# A minibinder against a ricin B lectin domain

The target was a ricin B lectin domain-containing protein from Scleroderma citrinum Foug A: MSNTCKLETGDYLIVSTVDGKVSNVCRDPPGPVEPIVFDRRPVKFFIEKFEDDSKCAYTIRLSDSGDDRYLRNVNGIVSASADRGIPQRWVINAYGRESYTIVEDHYPPNQAWTDSRGALGCDRPVCITTMPMIPRVDPKYVFVIWIA

The starting design was a helical minibinder of 70 residues: QIAEELRRLRESNAPNLSKSELKELLREAFRNGDPEELPTGLAIIIGIFLENGIDAEEIDEAYDEVKREQ

Computed backbone of the complex, before any changes:
Amino acid sequence: MSNTCKLETGDYLIVSTVDGKVSNVCRDPPGPVEPIVFDRRPVKFFIEKFEDDSKCAYTIRLSDSGDDRYLRNVNGIVSASADRGIPQRWVINAYGRESYTIVEDHYPPNQAWTDSRGALGCDRPVCITTMPMIPRVDPKYVFVIWIA
Amino acid sequence: QIAEELRRLRESNAPNLSKSELKELLREAFRNGDPEELPTGLAIIIGIFLENGIDAEEIDEAYDEVKREQ
């Protein structure tokens, strides 16, 4: 293995392996906390690598924002947040050639981006749930992250 | 288009596809997919591999083999 942290800093699409839906942000209504959801129109995320981190830790924000909206776990839902505190870090581990798991950067490292396919009101959100620490995980924990 | 066909296949068939059949889906995605739709198609196929009990190393082997054929 040549590289433990496969993603470089850049702009990406994030695609669910549950059904190939592309991640977007719910702005209905617009506000200080806007859930990340799956819908028709993709949005790009700027993923920024930490240079001297032995973990694959990153921040994730909306690519085209004039007001840096970092992705945070807000009550179990991944959301683009106006909070100006220290950005939440995400550990993004290669699962395969083009696929990844995304977990919170804290111990235990098992609080993961999840496509549970549960949606009411706004489109189906990206949730945070506990991922089993096993080699083959459910597709709901696995995302294609693709250079945009 | 191809993504919709793959979604229908996933929903209509129980996960009992062979590794060979799954590799053929991957070949079709590379052959017939619009380059802009490729990440969507790949995501669905990876999901189907996982549902069929194929681990990440085996998925990578299939991916690498199909990619070499391109």

The site spanned several target strands and their neighboring loops. Binder helix 3 lay across the target's Val15, Thr17, Val144 and Trp146, helix 1 reached the loop holding Val18 and Asp19, and helix 4 ran beside Tyr95 through Glu98. All structures and outcomes here came from a predictive model, and real binding may differ.

Each candidate carried several swaps in the binder and was compared with the parent, the best design up to that point.

## The flanking helices

The first candidate combined R10L, F49Q, E51Q and I54V, and ranked far lower than the parent. Binder Arg10 had hydrogen-bonded to the backbone of target Val18, which a leucine side chain cannot do. The other replaced residues had made little or no contact, so that bond was a plausible culprit, though the candidate had no reliable pose to inspect.

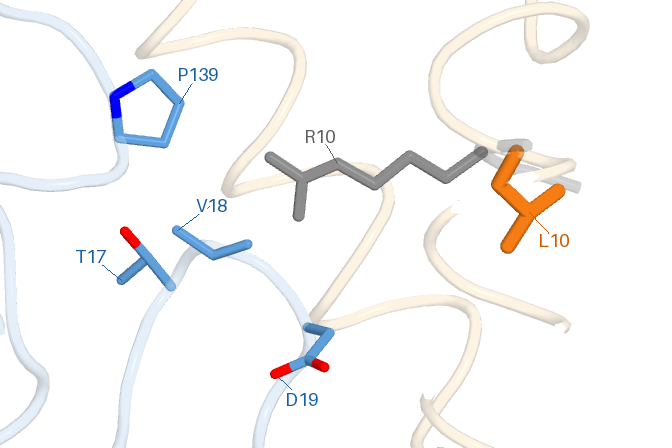
R10L laid onto the parent's pose near target Thr17, Val18 and Asp19, with the old side chain gray, the new one orange and target residues blue. Here and below, any dashes link polar atoms that lie close in one sampled model; the text follows the consensus of the predictions, so the two can differ.

With P39Y, D60Y, Y63H and D64Q, predicted affinity fell sharply and the binder's placement became uncertain. Its Asp60 and Asp64 had formed salt bridges with target Arg97, while its Tyr63 had hydrogen-bonded to target Glu98. Removing both negative charges probably hurt, as might putting a bulky tyrosine where Pro39 had met target Trp146.

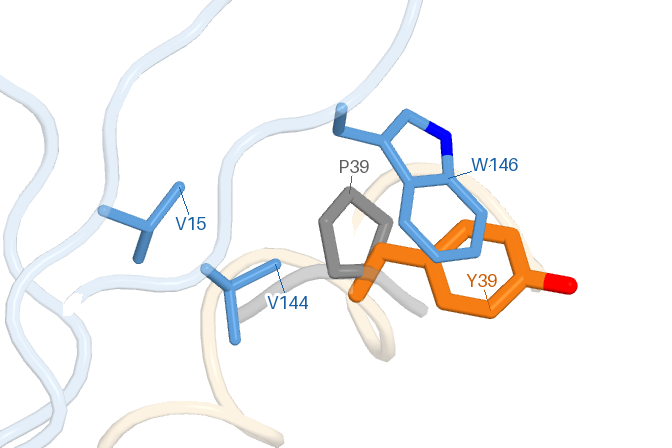
P39Y laid onto the parent's pose beside target Val15, Val144 and Trp146.

L38F, I44L, Y63A and D64E together also ranked much lower, without a dependable pose. Glutamate kept the charge at binder position 64, but alanine removed the ring and hydroxyl that had engaged target Arg97 and Glu98. The remaining swaps reshaped side chains that had rested on target Trp146, Asp19 and Gly20.

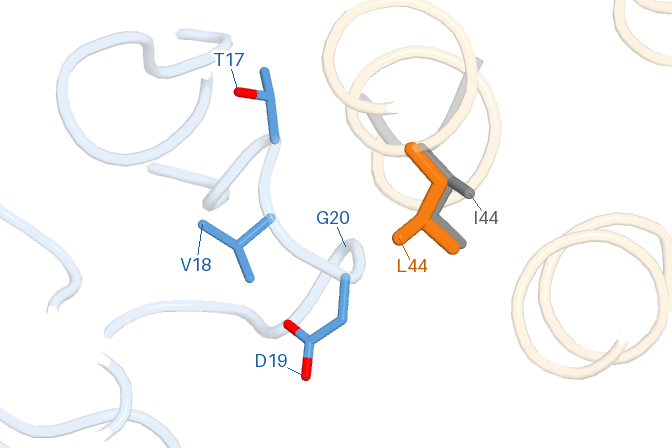
I44L laid onto the parent's pose along target Thr17 through Gly20.

Next came R10Q, L42F, E51Q and A56G, and a steep fall in predicted affinity. The model could not settle on a complex. Glutamine has less reach than arginine toward the backbone of target Val18, and glycine both loosens helices and lacks the methyl group that had touched target Tyr95. The effect of a larger side chain near target Trp146 could not be separated out.

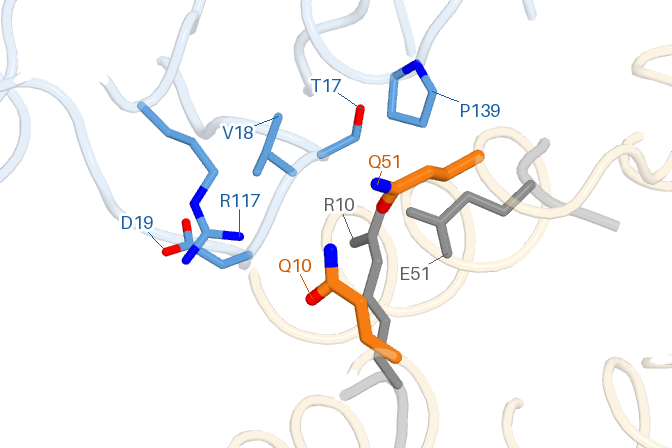
R10Q and E51Q laid onto the parent's pose near target Val18, Asp19 and Pro139.

A candidate bearing R10Q, E51F, A56D and D64I ranked far lower, again with no trustworthy placement. Besides replacing binder Arg10, it gave up the salt bridge from Asp64 to target Arg97. It also put a carboxylate where alanine had lain against target Tyr95, possibly at a cost, since charged groups resist losing their surrounding water.

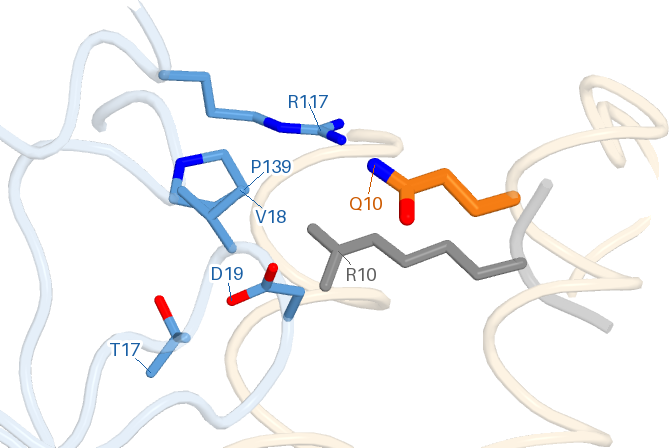
R10Q laid onto the parent's pose near target Thr17, Val18 and Asp19.

## Helix 3 and its neighbors

R7Y, P39W, I44H and L50F lowered predicted affinity greatly and left the pose unresolved. Binder Arg7 had bonded to the backbone of target Asp19, and Leu50 had nestled among target Tyr95, Pro139 and Val142. Every swap introduced a rigid aromatic ring, perhaps more bulk than these close contacts could accommodate.

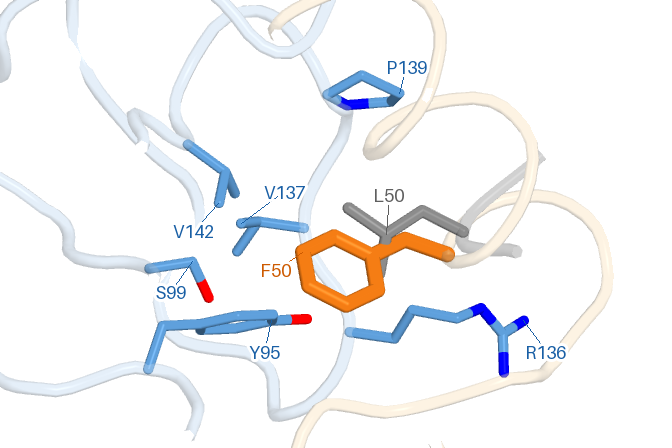
L50F laid onto the parent's pose among target Tyr95, Pro139 and Val142.

The set I44L, I54V, A56F and D60Y ranked well below the parent and gave no convincing complex. Binder Asp60 had both paired with the charge of target Arg97 and hydrogen-bonded to its backbone. Tyrosine could not supply that charge, and phenylalanine in place of Ala56 may have crowded target Tyr95.

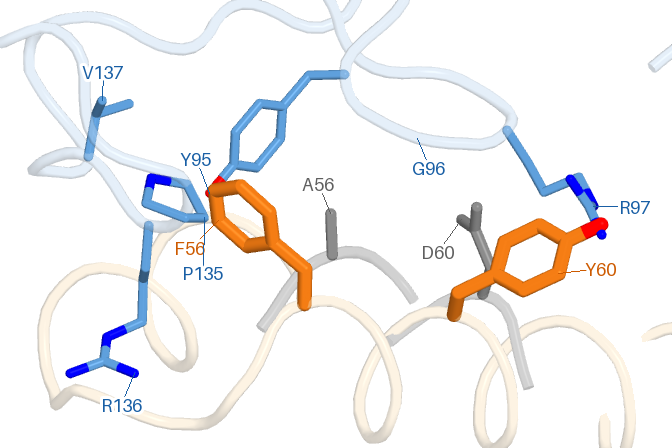
D60Y and A56F laid onto the parent's pose beside target Tyr95, Gly96 and Arg97.

The set L38I, P39A, I46V and I54A ranked higher and became the parent. Binder Ile38 and Ala39 still lay against target Trp146, Val46 still met target Thr17, and Ala54 only grazed target Arg136, as isoleucine had. Binder Glu36 picked up a contact with target Pro42. These nearly unchanged contacts did little to explain the gain. Alanine's taste for helices or a closer fit of smaller side chains may have helped, but no swap could be credited alone.

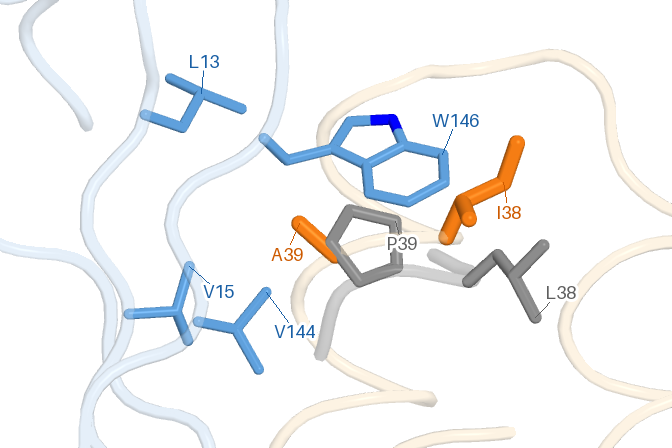
P39A and L38I beside target Leu13, Val15, Val144 and Trp146.

On that new parent, R31K, P35A, E36A and L42F raised predicted affinity, and all were carried forward. Binder Leu42 had contacted target Glu98, Val144 and Trp146; phenylalanine kept those partners and also reached Arg97, suggesting room for a broad ring. Binder Thr40 gained a hydrogen bond to the backbone of target Gly20, while Asp64 lost packing against Arg97 but kept its salt bridge.

Binder Lys31 stayed off the interface, Ala35 remained at its edge, and Ala36 merely brushed target Leu13, giving up the Pro42 contact. L42F was an appealing explanation, but it was never isolated and had already appeared in a much lower-ranked candidate with different companions.

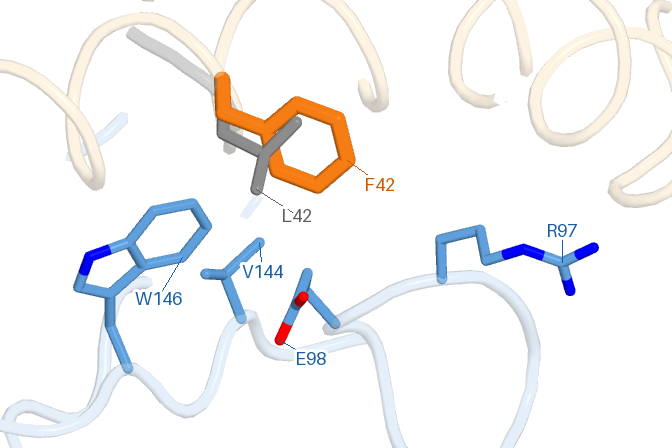
L42F among target Arg97, Glu98, Val144 and Trp146.

When A43Y, E51Y, A56Y and D60K were introduced, predicted affinity dropped far and no clear pose emerged. Binder Ala43 had fitted among target Val15, Thr17 and Val144, where tyrosine probably lacked space. Tyrosines also replaced the residues touching target Pro139 and Tyr95, and Lys60 offered target Arg97 a like charge in place of a salt bridge.

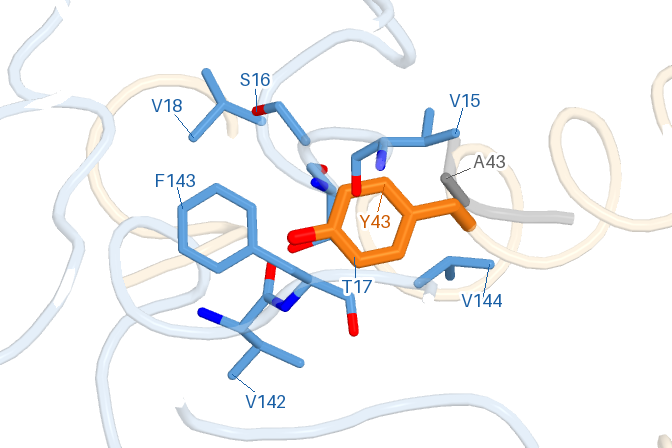
A43Y laid onto the parent's pose near target Val15, Thr17 and Val144.

A39R, A43K, V46D and L50I produced a much lower rank and an uncertain placement. Small nonpolar binder residues had covered target Trp146, Val15, Val144 and Thr17. Their charged replacements were probably hard to bury on this largely nonpolar surface, and isoleucine also altered the shape presented to target Tyr95 and Val142.

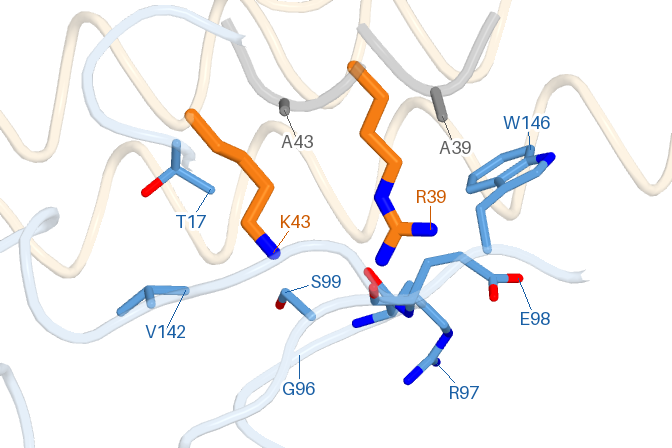
A43K and A39R laid onto the parent's pose near target Thr17, Glu98 and Trp146.

## Around Trp146 and the target's loops

Predicted affinity fell a long way with F30L, A35W, I44V and Y63K, which yielded no reliable pose. Binder Phe30 and Ala35 had only skimmed the region of target Trp146, whereas Ile44 had rested on target Asp19 and Gly20. Lysine might in principle pair with target Glu98, but it lacked the flat ring of Tyr63 and brought positive charge near target Arg97.

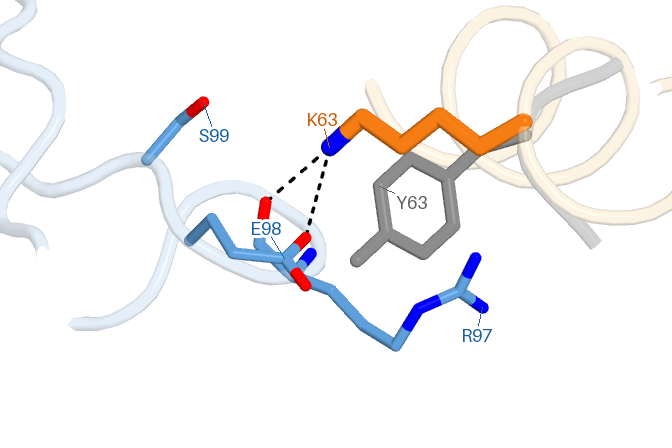
Y63K near target Arg97, Glu98 and Ser99.

The candidate with R10F, F30E, A39S and D55H ranked far lower. Binder Ser39 still touched target Trp146, but Phe10 lost arginine's hold on target Val18. Binder Glu30 made no lasting contact and His55 just brushed target Pro135. Although binder Leu50 gained target Pro139, Phe42 lost its contact with target Arg97, Asp60 its salt bridge, and Tyr63 its bond to target Glu98. The swaps thus seemed to disturb even residues left unchanged.

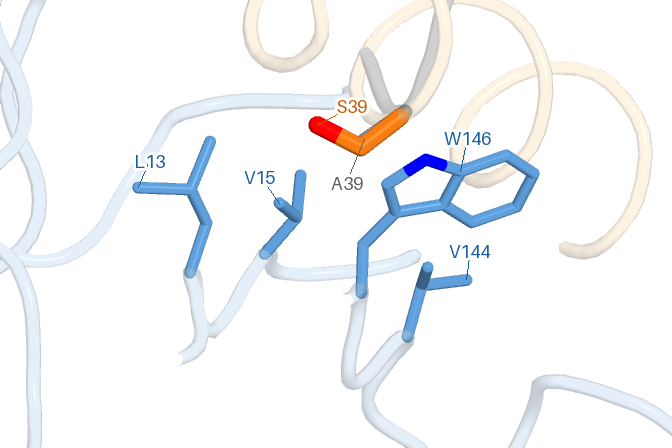
A39S beside target Leu13, Val15, Val144 and Trp146.

R10K, I38W, T40H and D60W brought a large fall in predicted affinity, with no dependable complex. Binder Thr40 had packed against target Gly20 and bonded to its backbone, a close approach that histidine might not manage. Tryptophans added bulk by target Trp146 and removed a charge partner for target Arg97, while lysine lacked the forked bonding group of binder Arg10.

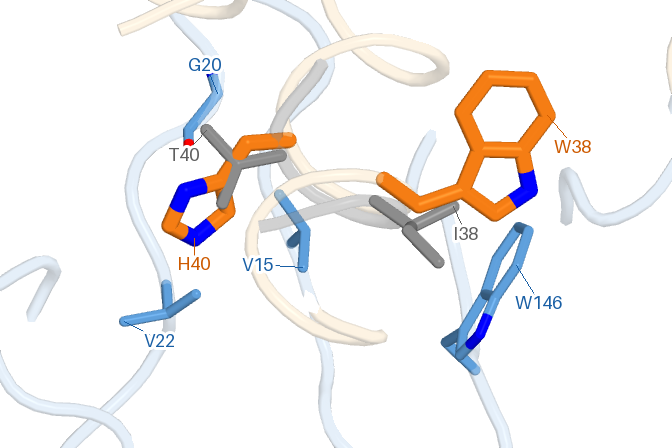
T40H and I38W near target Val15, Gly20, Val22 and Trp146.

After E4A, A43E, D55T and D64E, the rank was far lower and the pose unresolved. Binder Glu4 and Asp55 had contributed little contact, and Glu64 retained its charge. Suspicion therefore fell on glutamate in the spot among target Val15, Thr17 and Val144. Tyrosine, lysine and glutamate there had all accompanied a lost pose, consistent with a size limit.

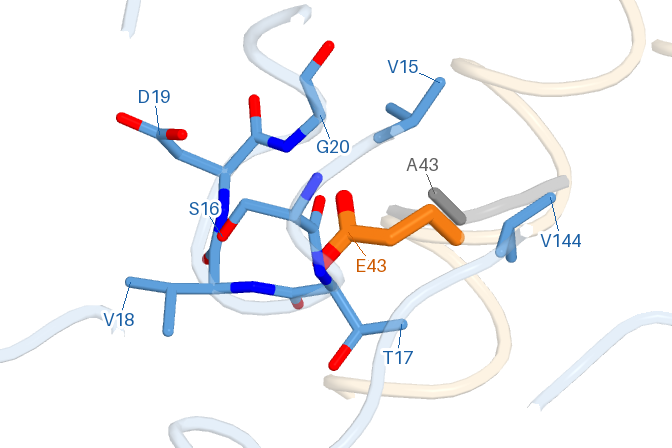
A43E laid onto the parent's pose near target Val15, Thr17 and Val144.

Combining E4F, V46A, E51I and D55N cut predicted affinity sharply. Binder Ala46 and Ile51 only grazed target Thr17 and Pro139, where their predecessors had packed; Asn55 lost a faint contact with target Arg136, and Phe4 stayed clear. Binder Phe42 no longer reached target Arg97. New packing of binder Leu50, Tyr63 and Asp64 on target Pro139, Trp146 and Arg97, respectively, apparently did not compensate. Alanine may have been too small at position 46.

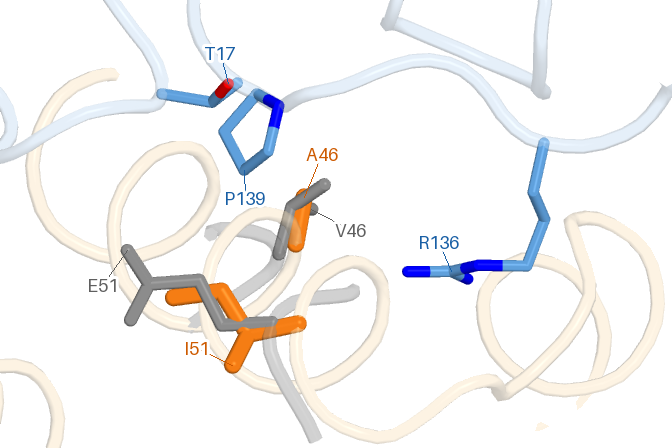
E51I and V46A near target Thr17, Arg136 and Pro139.

R7K, A39I, A56S and D64N ranked much lower than the parent. Binder Lys7 lost the bond to target Asp19 and sat near the like charge of target Lys21. Binder Asn64 kept only a hydrogen bond to target Arg97, while Ser56 still touched Tyr95. Binder Ile39 reached target Val15 as well as Trp146, and Leu50 and Ile59 gained target Pro139 and Gly96. However, binder Thr40 and Asp60 lost their bonds to the target backbone, and Asp60 its packing on Arg97. Extra packing seemed a poor exchange for these polar links.

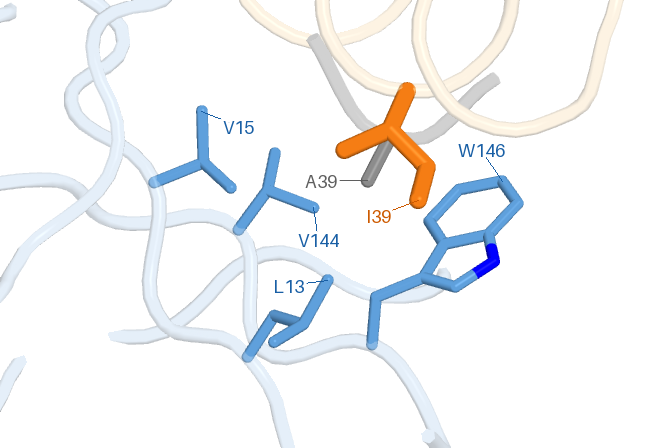
A39I beside target Leu13, Val15, Val144 and Trp146.

## The whole interface

The best design carried R31K, P35A, E36A, L38I, P39A, L42F, I46V and I54A. It ranked higher than the start, with a confidently predicted interface: QIAEELRRLRESNAPNLSKSELKELLREAFKNGDAAEIATGFAIIVGIFLENGADAEEIDEAYDEVKREQ

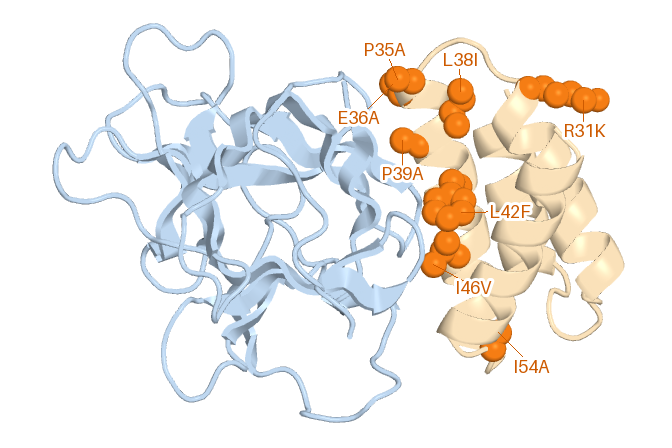
The final complex, with the target pale blue, the binder pale orange and side chains differing from the start as orange spheres.

Because swaps always came in groups, each positional preference remained an inference. Along helix 3, the predictions favored compact nonpolar side chains: binder Ile38 and Ala39 against target Trp146, Ala43 among Val15, Thr17 and Val144, Ile44 over Asp19 and Gly20, Val46 on Thr17, and Leu50 by Tyr95 and Val142. Binder position 42 accommodated an aromatic ring, and Thr40 supplied a small hydroxyl-bearing side chain at target Gly20.

At the flanks, they favored binder arginines at 7 and 10 for the backbone of target Asp19 and Val18, and aspartates at 60 and 64 for target Arg97. Binder Tyr63 bonded to target Glu98, Ala56 fitted against Tyr95, Glu51 rested on Pro139, and the backbone of Gly53 bonded to Arg136.

The predictions argued against bulk or charge at binder positions 39, 43 and 56, against shrinking position 46 to alanine, and against trading the flanking hydrogen bonds and salt bridges for more nonpolar contact.